# Reading a nanobody interface on YgiN

The target is the quinol monooxygenase YgiN from Actinomycetes: MPEVNVVAVIKAREGKGDELATALTGLANATHGEGGCIHYSLHRGLQDADTFVTVEKWGSQQDLEGHMAAPHMQAAISQFQSLLAGAPTIIPLGAISLDDAEKGIF

The starting binder is a nanobody of 117 residues: QVQLVESGGGLVQPGGSLRLSCAASRSINALYSMGWYRQAPGKERESVASHPPFEPPEYADSVKGRFTISRDNAKNTVYLQMNSLKPEDTAVYYCTTRPLWNSEPSWGQGTQVTVSS

Computed backbone of the complex, before any changes:
């Protein structure tokens, strides 16, 4: 099964940026405990502090699906109703091979 | 893959009501888009109701004010409440779901709704 990369873009409601940062940090920390999680980093927009981006790598599509169903993910989703401005954008990705294996992968 | 099973269809007189249910084989949460489509004999399948993640439901003009989509996450079930039914609503109704991270929807096998005197 091929690895799956993911980029997710998550936007907070006006005034909820810091609360969303806290919720996403808790989710990221719990996510690192998943055996299928190869990489999971959380980023906050430099020009829009209400925008957050995760950059992720999963061992397989099945590992990604397991993450989406995990208890810590469900807990985070229950908080999102009051925190998010709208639906997250979640983009699964396949890596394209590049010449520099160190700079071209994460 | 989520498996979807619709129920609640049947024969009903014009002006009547039915409530369709769609049971999912595993947890569905607010990151799933949910929807109902229908297909009448000789016609193309059309969207009836959709409920995007964290956004209000949307409805086809022909059913606005009469149909309501809802979900019960504890039961992994999506509903379509159909009121003031008309003969034109006669169709096979299909439940669909699509998680935000997958462009391929899952479909149920459909339930027949017949509105006739």
């Amino acid at each position: 099964m091929p690895e799956v990369n993911v980029v997710a873009v998550i936007k907070a409601r006006e005034g909820k940026g810091d609360e969303l940062a806290t919720a996403l940090t808790g989710l990221a920390n719990a996510t690192h405990g998943e055996g299928g999680c190869i990489h999971y980093s959380l980023h906050r927009g430099l020009q829009d502090a209400d925008t957050f981006v995760t950059v992720e790598k999963w061992g397989s599509q099945q590992d990604l699906e397991g993450h989406m169903a995990a208890p810590h993910m469900q807990a985070a989703i229950s908080q999102f109703q009051s925190l998010l401005a709208g639906a997250p954008t979640i983009i699964p990705l396949g890596a394209i091979s590049l010449d520099d294996a160190e700079k071209g992968i994460f | 893959q989520v498996q979807l099973v619709e129920s609640g269809g049947g024969l009903v007189q014009p002006g009547g009501s039915l409530r369709l249910s769609c049971a999912a084989s595993r947890s569905i949460n607010a990151l799933y888009s949910m929807g109902w489509y229908r297909q009448a004999p000789g016609k193309e399948r059309e969207s009836v109701a959709s409920h995007p993640p964290f956004e209000p439901p949307e409805y086809a003009d022909s059913v606005k004010g009469r149909f309501t989509i809802s979900r019960d996450n504890a039961k992994n079930t999506v509903y379509l409440q159909m009121n003031s039914l008309k003969p034109e609503d006669t169709a096979v109704y299909y439940c669909t779901t699509r998680p935000l991270w997958n462009s391929e929807p899952s479909w149920g096998q459909g339930t027949q709704v017949t509105v006739s005197s």

## The site and the three binding loops

The site spans helical residues of the target, including Glu65, Met68, Ile77, Phe80 and Gln81, a loop from Leu84 to Pro88, and Ile90 on a strand. The binder's CDR1 and CDR2 meet the helical surface and the loop, while CDR3 reaches from Glu65 across to Ile90. Nanobody positions are numbered sequentially along the chain.

Every structure and every effect on binding here is computed rather than measured. Each trial makes one mutation in the baseline, meaning the best design so far.

## CDR2 and CDR3 around the target's loop and strand

Trial 1 is E55Y in CDR2, and what it does, basically, is reduce predicted binding. The binder's Glu55 only grazes the target's Ala87, whereas tyrosine lies against Leu84, Gly86 and Ala87 and hydrogen-bonds to the Gly86 backbone. But the whole binder shifts. Its Asn29 and Leu31 leave the target's Ile77, and Leu31 trades Pro88 for Glu65 and Met68. The local gain apparently fails to pay for this rearrangement.

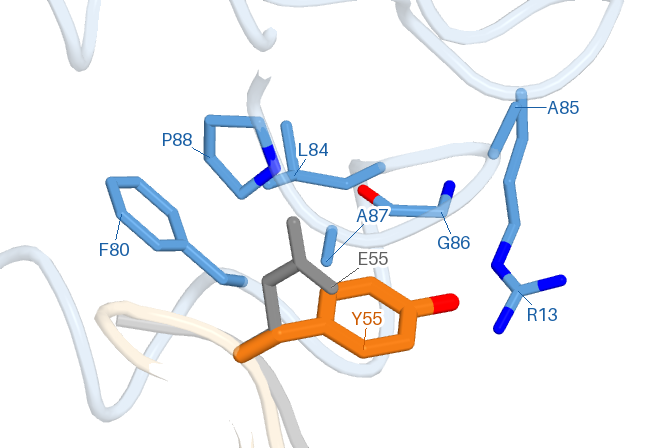
E55Y near the target's Leu84, Gly86 and Ala87, with the old binder laid onto the new pose, the old side chain gray, the new one orange and target residues blue. Only one of the repeated predictions is pictured each time, with dashes for its possible hydrogen bonds; the text follows the consensus of the predictions, so the two can differ.

With L100G in CDR3, trial 2, the binder likely ranks far below the baseline in predicted binding. Leu100 rests on the target's Pro88 and Ile90, and the glycine variant cannot be placed reliably. Glycine both removes the side chain and loosens the backbone, and either could be responsible.

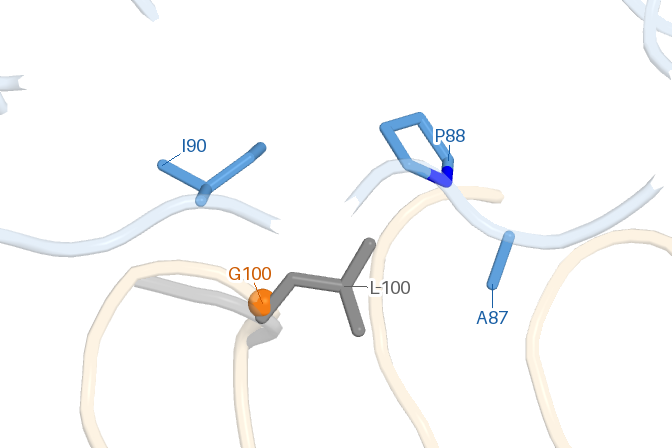
L100G with the target's Ala87, Pro88 and Ile90.

In trial 3, the P53R variant's predicted affinity probably sinks below the baseline's. This CDR2 position has little contact either way: proline brushes the target's Ala87, and arginine brushes Gln81. Elsewhere, the binder's Phe54 loses Gln81 and its Leu100 loses Pro88 and Ile90. The rigid proline may help by holding the loop in shape.

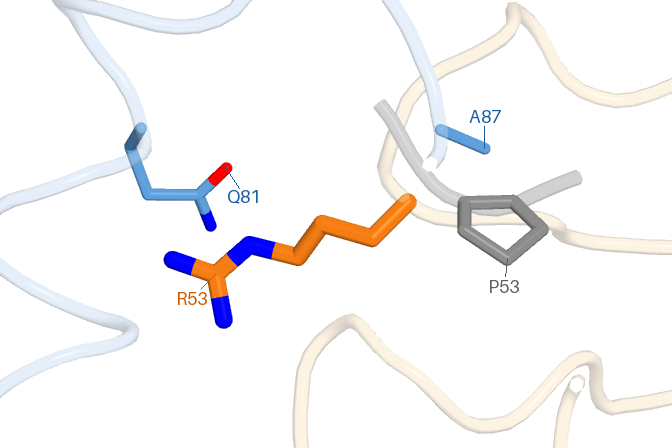
P53R with the target's Gln81 and Ala87.

My guess for trial 4 is that W101Y in CDR3 greatly weakens predicted binding. Trp101 hydrogen-bonds to the target's Glu65 and packs against Glu65, Met68 and Ile90, while tyrosine yields no dependable pose. Tyrosine is also an aromatic hydrogen-bond donor, so the size and geometry of tryptophan's double ring seem to matter.

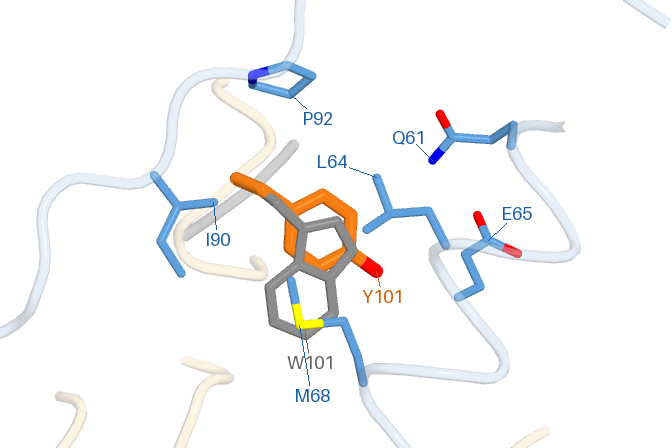
W101Y among the target's Glu65, Met68, Ile90 and Pro92.

## Binder positions 54 and 100, near the target's Pro88

Trial 5 makes F54T in CDR2, which in essence lowers predicted binding. Phe54 covers a largely nonpolar patch formed by the target's Phe80, Gln81, Leu84, Ala87 and Pro88. Threonine reaches only Ala87, adding a hydrogen bond to its backbone, and the salt bridge from the binder's Arg26 to the target's Glu65 also disappears. The new polar bond seems a poor exchange for broad packing.

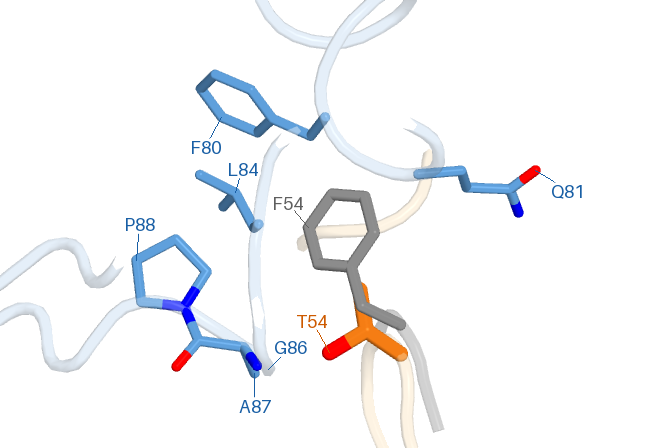
F54T beside the target's Phe80, Leu84, Ala87 and Pro88.

With F54N, trial 6, the binder is expected to rank well below the baseline. The model finds no trustworthy arrangement of the complex. A small polar amide is plausibly a bad substitute for the ring on this patch, though the contacts cannot tell us why it fares worse than threonine.

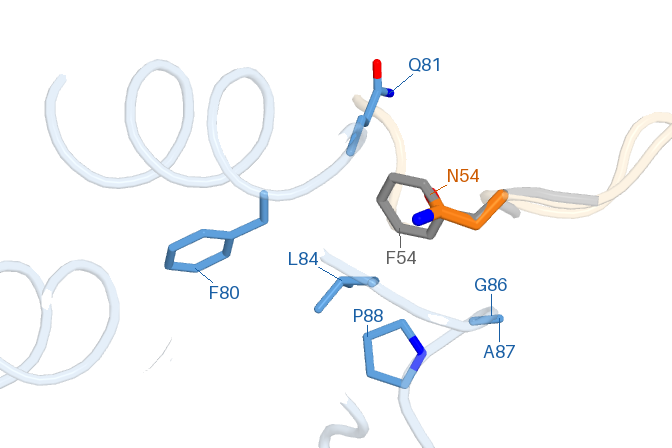
F54N beside the target's Phe80, Gln81, Leu84 and Pro88.

In trial 7, the L100A variant's computed affinity probably stays level with the baseline's. Alanine gives up the target's Pro88 but keeps Ile90. In CDR2, the binder's Pro53 and Glu55 pick up contacts with the target's Ala87 as Phe54 lets go of it. Set beside glycine, this suggests that a methyl group is enough, whether for packing or for restraining the backbone. The baseline keeps leucine.

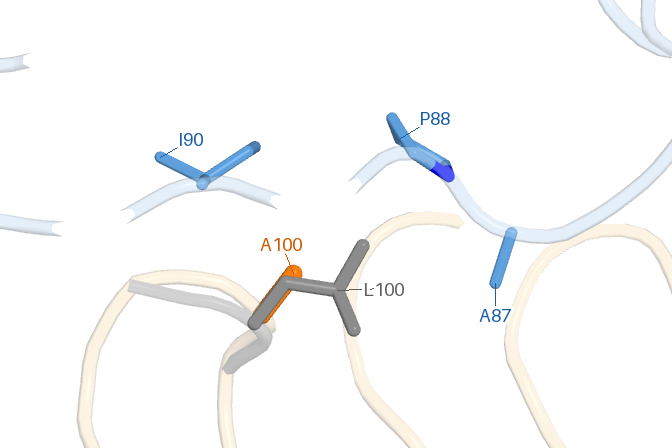
L100A with the target's Ala87, Pro88 and Ile90.

For trial 8, my reading is that F54A weakens modelled binding. Alanine touches only the target's Ala87, leaving the rest of phenylalanine's patch uncovered, and the binder's Arg26 again loses its salt bridge. Since alanine is nonpolar, polarity alone cannot explain the losses at position 54. Size appears to count too.

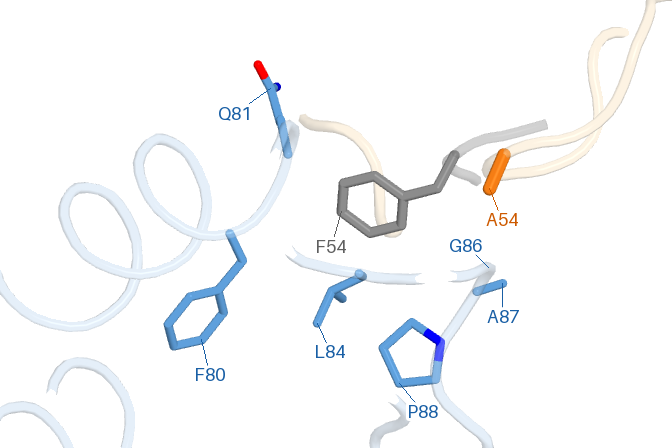
F54A beside the target's Phe80, Leu84, Ala87 and Pro88.

## CDR1 and CDR2 against the helical surface

What R26P in CDR1 does in trial 9 is boost predicted binding. Arg26 forms a salt bridge with the target's Glu65, whereas proline makes no lasting contact with the target, so the contacts do not explain the gain. Perhaps proline stiffens CDR1 in a useful shape. The result also casts doubt on the lost bridge as the cause of the drops with F54T and F54A. R26P enters the baseline.

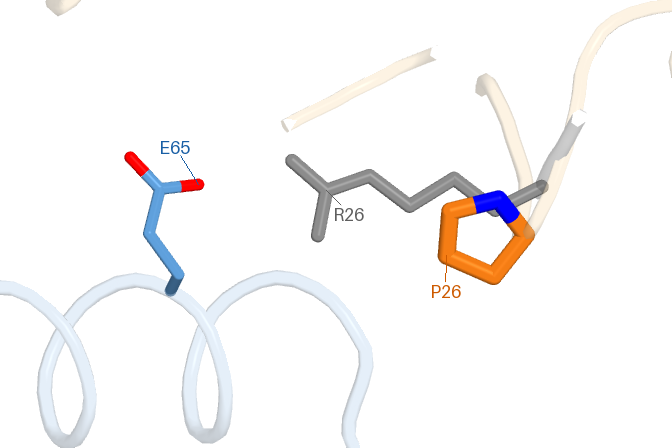
R26P with the target's Glu65.

With F54W, trial 10, the binder likely ranks above this new baseline in computed binding. Phenylalanine now contacts the target's Phe80, Gln81, Leu84, Gly86, Ala87 and Pro88, and tryptophan contacts the same residues. The larger ring presumably covers them more fully, which fits the losses seen with smaller side chains. F54W is carried forward alongside R26P.

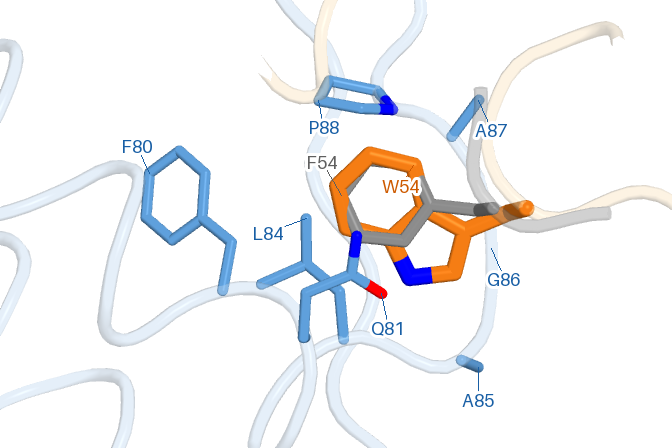
F54W beside the target's Phe80, Gln81 and the loop from Leu84 to Pro88.

## The surface around the target's Glu65, Ile77 and Pro88

In trial 11, the W101K variant's predicted affinity probably falls far below the baseline's. Lysine might seem a natural partner for the target's Glu65, but it holds none of tryptophan's contacts. The binder shifts, its Leu100 leaves the target's Pro88, and CDR1 finds new contacts with Gln74 and Met68. A flexible charged chain apparently cannot replace a broad ring that both packs and hydrogen-bonds.

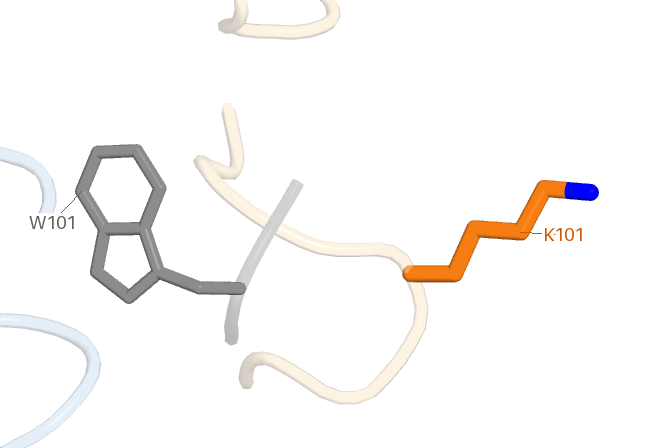
W101K, with the old binder laid onto the new pose and no target residue close enough to draw.

My guess for trial 12 is that L31R in CDR1 sharply weakens predicted binding. Leu31 packs against the target's Ile77 and Pro88, and with arginine no convincing pose emerges. Burying a long, charged side chain between these nonpolar residues is probably costly.

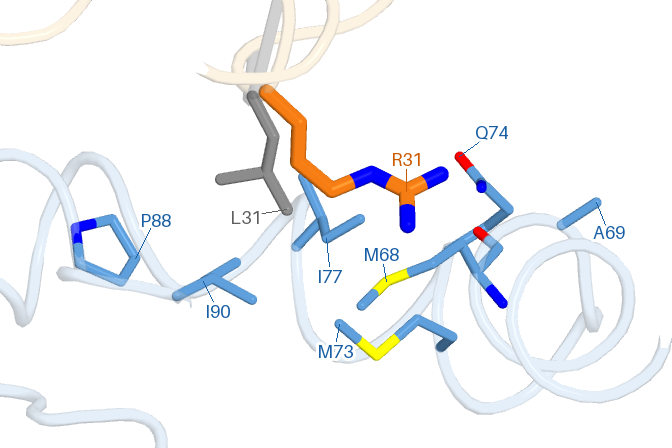
L31R near the target's Met73, Ile77 and Pro88, with the variant laid onto the earlier design's pose.

Trial 13 is L31N, and its basic effect is a large cut in predicted binding. Asparagine is close to leucine in size, yet it only skims the target's Ile77 and Pro88. The binder's Trp54, Leu100 and Trp101 gain contacts with the target's Ile77, Ile90 and Pro92, respectively, without making up the loss. Position 31 seems to need nonpolar character as well as suitable size.

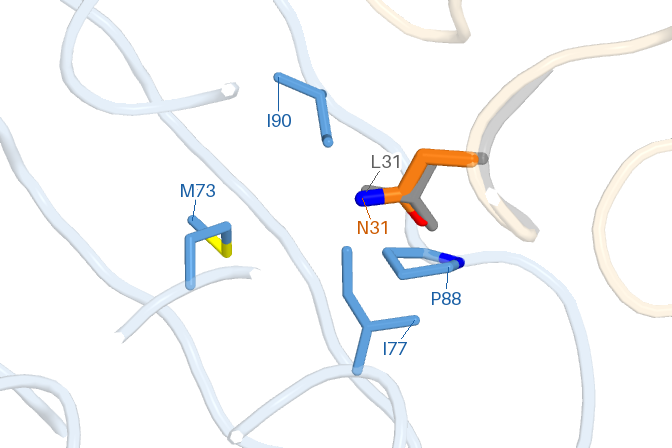
L31N with the target's Met73, Ile77, Pro88 and Ile90.

With W54G, trial 14, the binder is predicted to rank a long way below the baseline. Glycine keeps none of tryptophan's packing from the target's Phe80 to Pro88. The binder's Asn29 also loses a hydrogen bond to the target's Gln74, although its Leu100 gains Ile90. This supports the view that the ring at position 54 is an anchor.

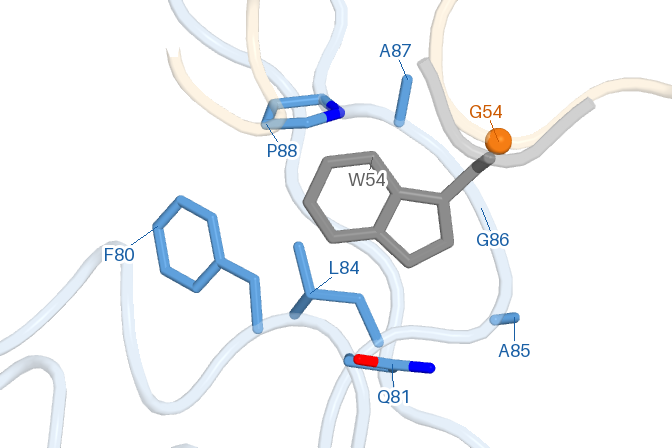
W54G beside the target's Phe80, Gln81 and the loop from Leu84 to Pro88.

In trial 15, the modelled affinity of the CDR3 variant N102R probably rises above the baseline's. Asn102 hardly reaches the target's Glu65, while the longer, positive arginine forms a salt bridge with it. The binder's Leu100 also gains contact with the target's Ile90. Unlike lysine at 101, this charge comes without sacrificing the tryptophan, which may be why it helps. N102R joins the baseline.

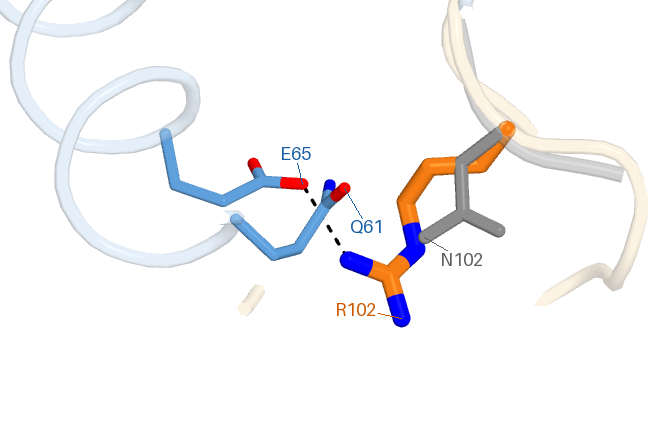
N102R with the target's Gln61 and Glu65.

For trial 16, I expect that L31S weakens binding severely. Where leucine packs on the target's Ile77 and Pro88, serine merely grazes Ile77. The binder's Trp54 also loses the target's Gly86, and its Trp101 loses Ile90. Being small and polar, serine probably leaves this spot unfilled and the other loops less well seated.

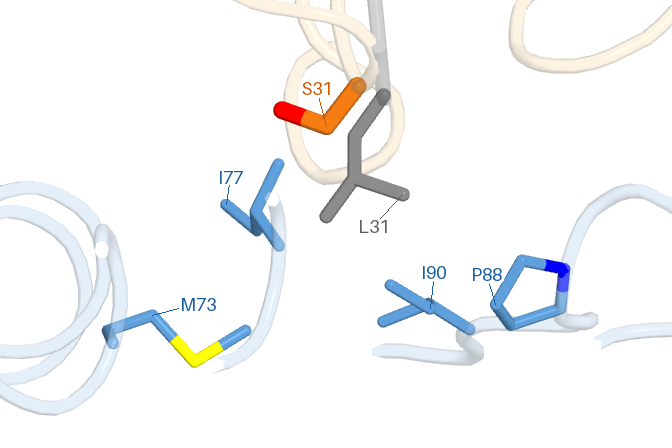
L31S with the target's Met73, Ile77, Pro88 and Ile90.

## The interface as a whole

The best design carries R26P, F54W and N102R. It is predicted to bind far better than the starting nanobody, and its interface is modelled with confidence.

Its sequence is: QVQLVESGGGLVQPGGSLRLSCAASPSINALYSMGWYRQAPGKERESVASHPPWEPPEYADSVKGRFTISRDNAKNTVYLQMNSLKPEDTAVYYCTTRPLWRSEPSWGQGTQVTVSS

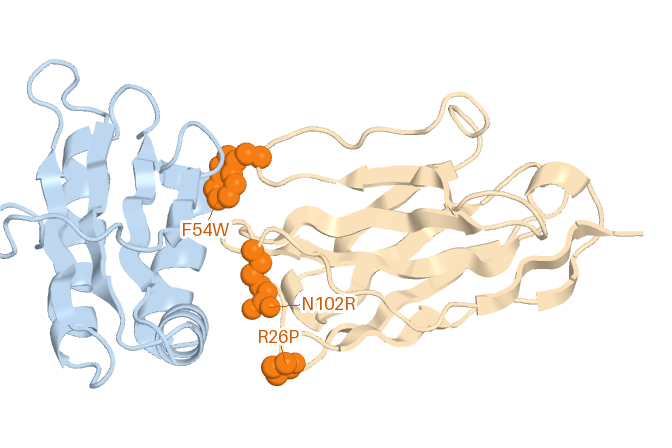
The final complex, with the target pale blue, the binder pale orange and the side chains that differ from the start shown as orange spheres.

The predictions favor a binder built on three hydrophobic anchors. Position 31 wants leucine against the target's Ile77 and Pro88. Position 54 wants a large aromatic ring, with tryptophan the best tested, over the patch from Phe80 to Pro88. Position 101 wants tryptophan, packing on Met68 and Ile90 while hydrogen-bonding to Glu65.

Around these anchors, the predictions favor arginine at binder position 102 to pair with the target's Glu65, leucine or alanine at 100, and proline at 26 and 53, possibly for loop shape. They argue against small, polar or charged replacements for the anchors, against glycine at 100, and against additions such as Tyr55 that gain local contacts while moving the binder off its existing ones.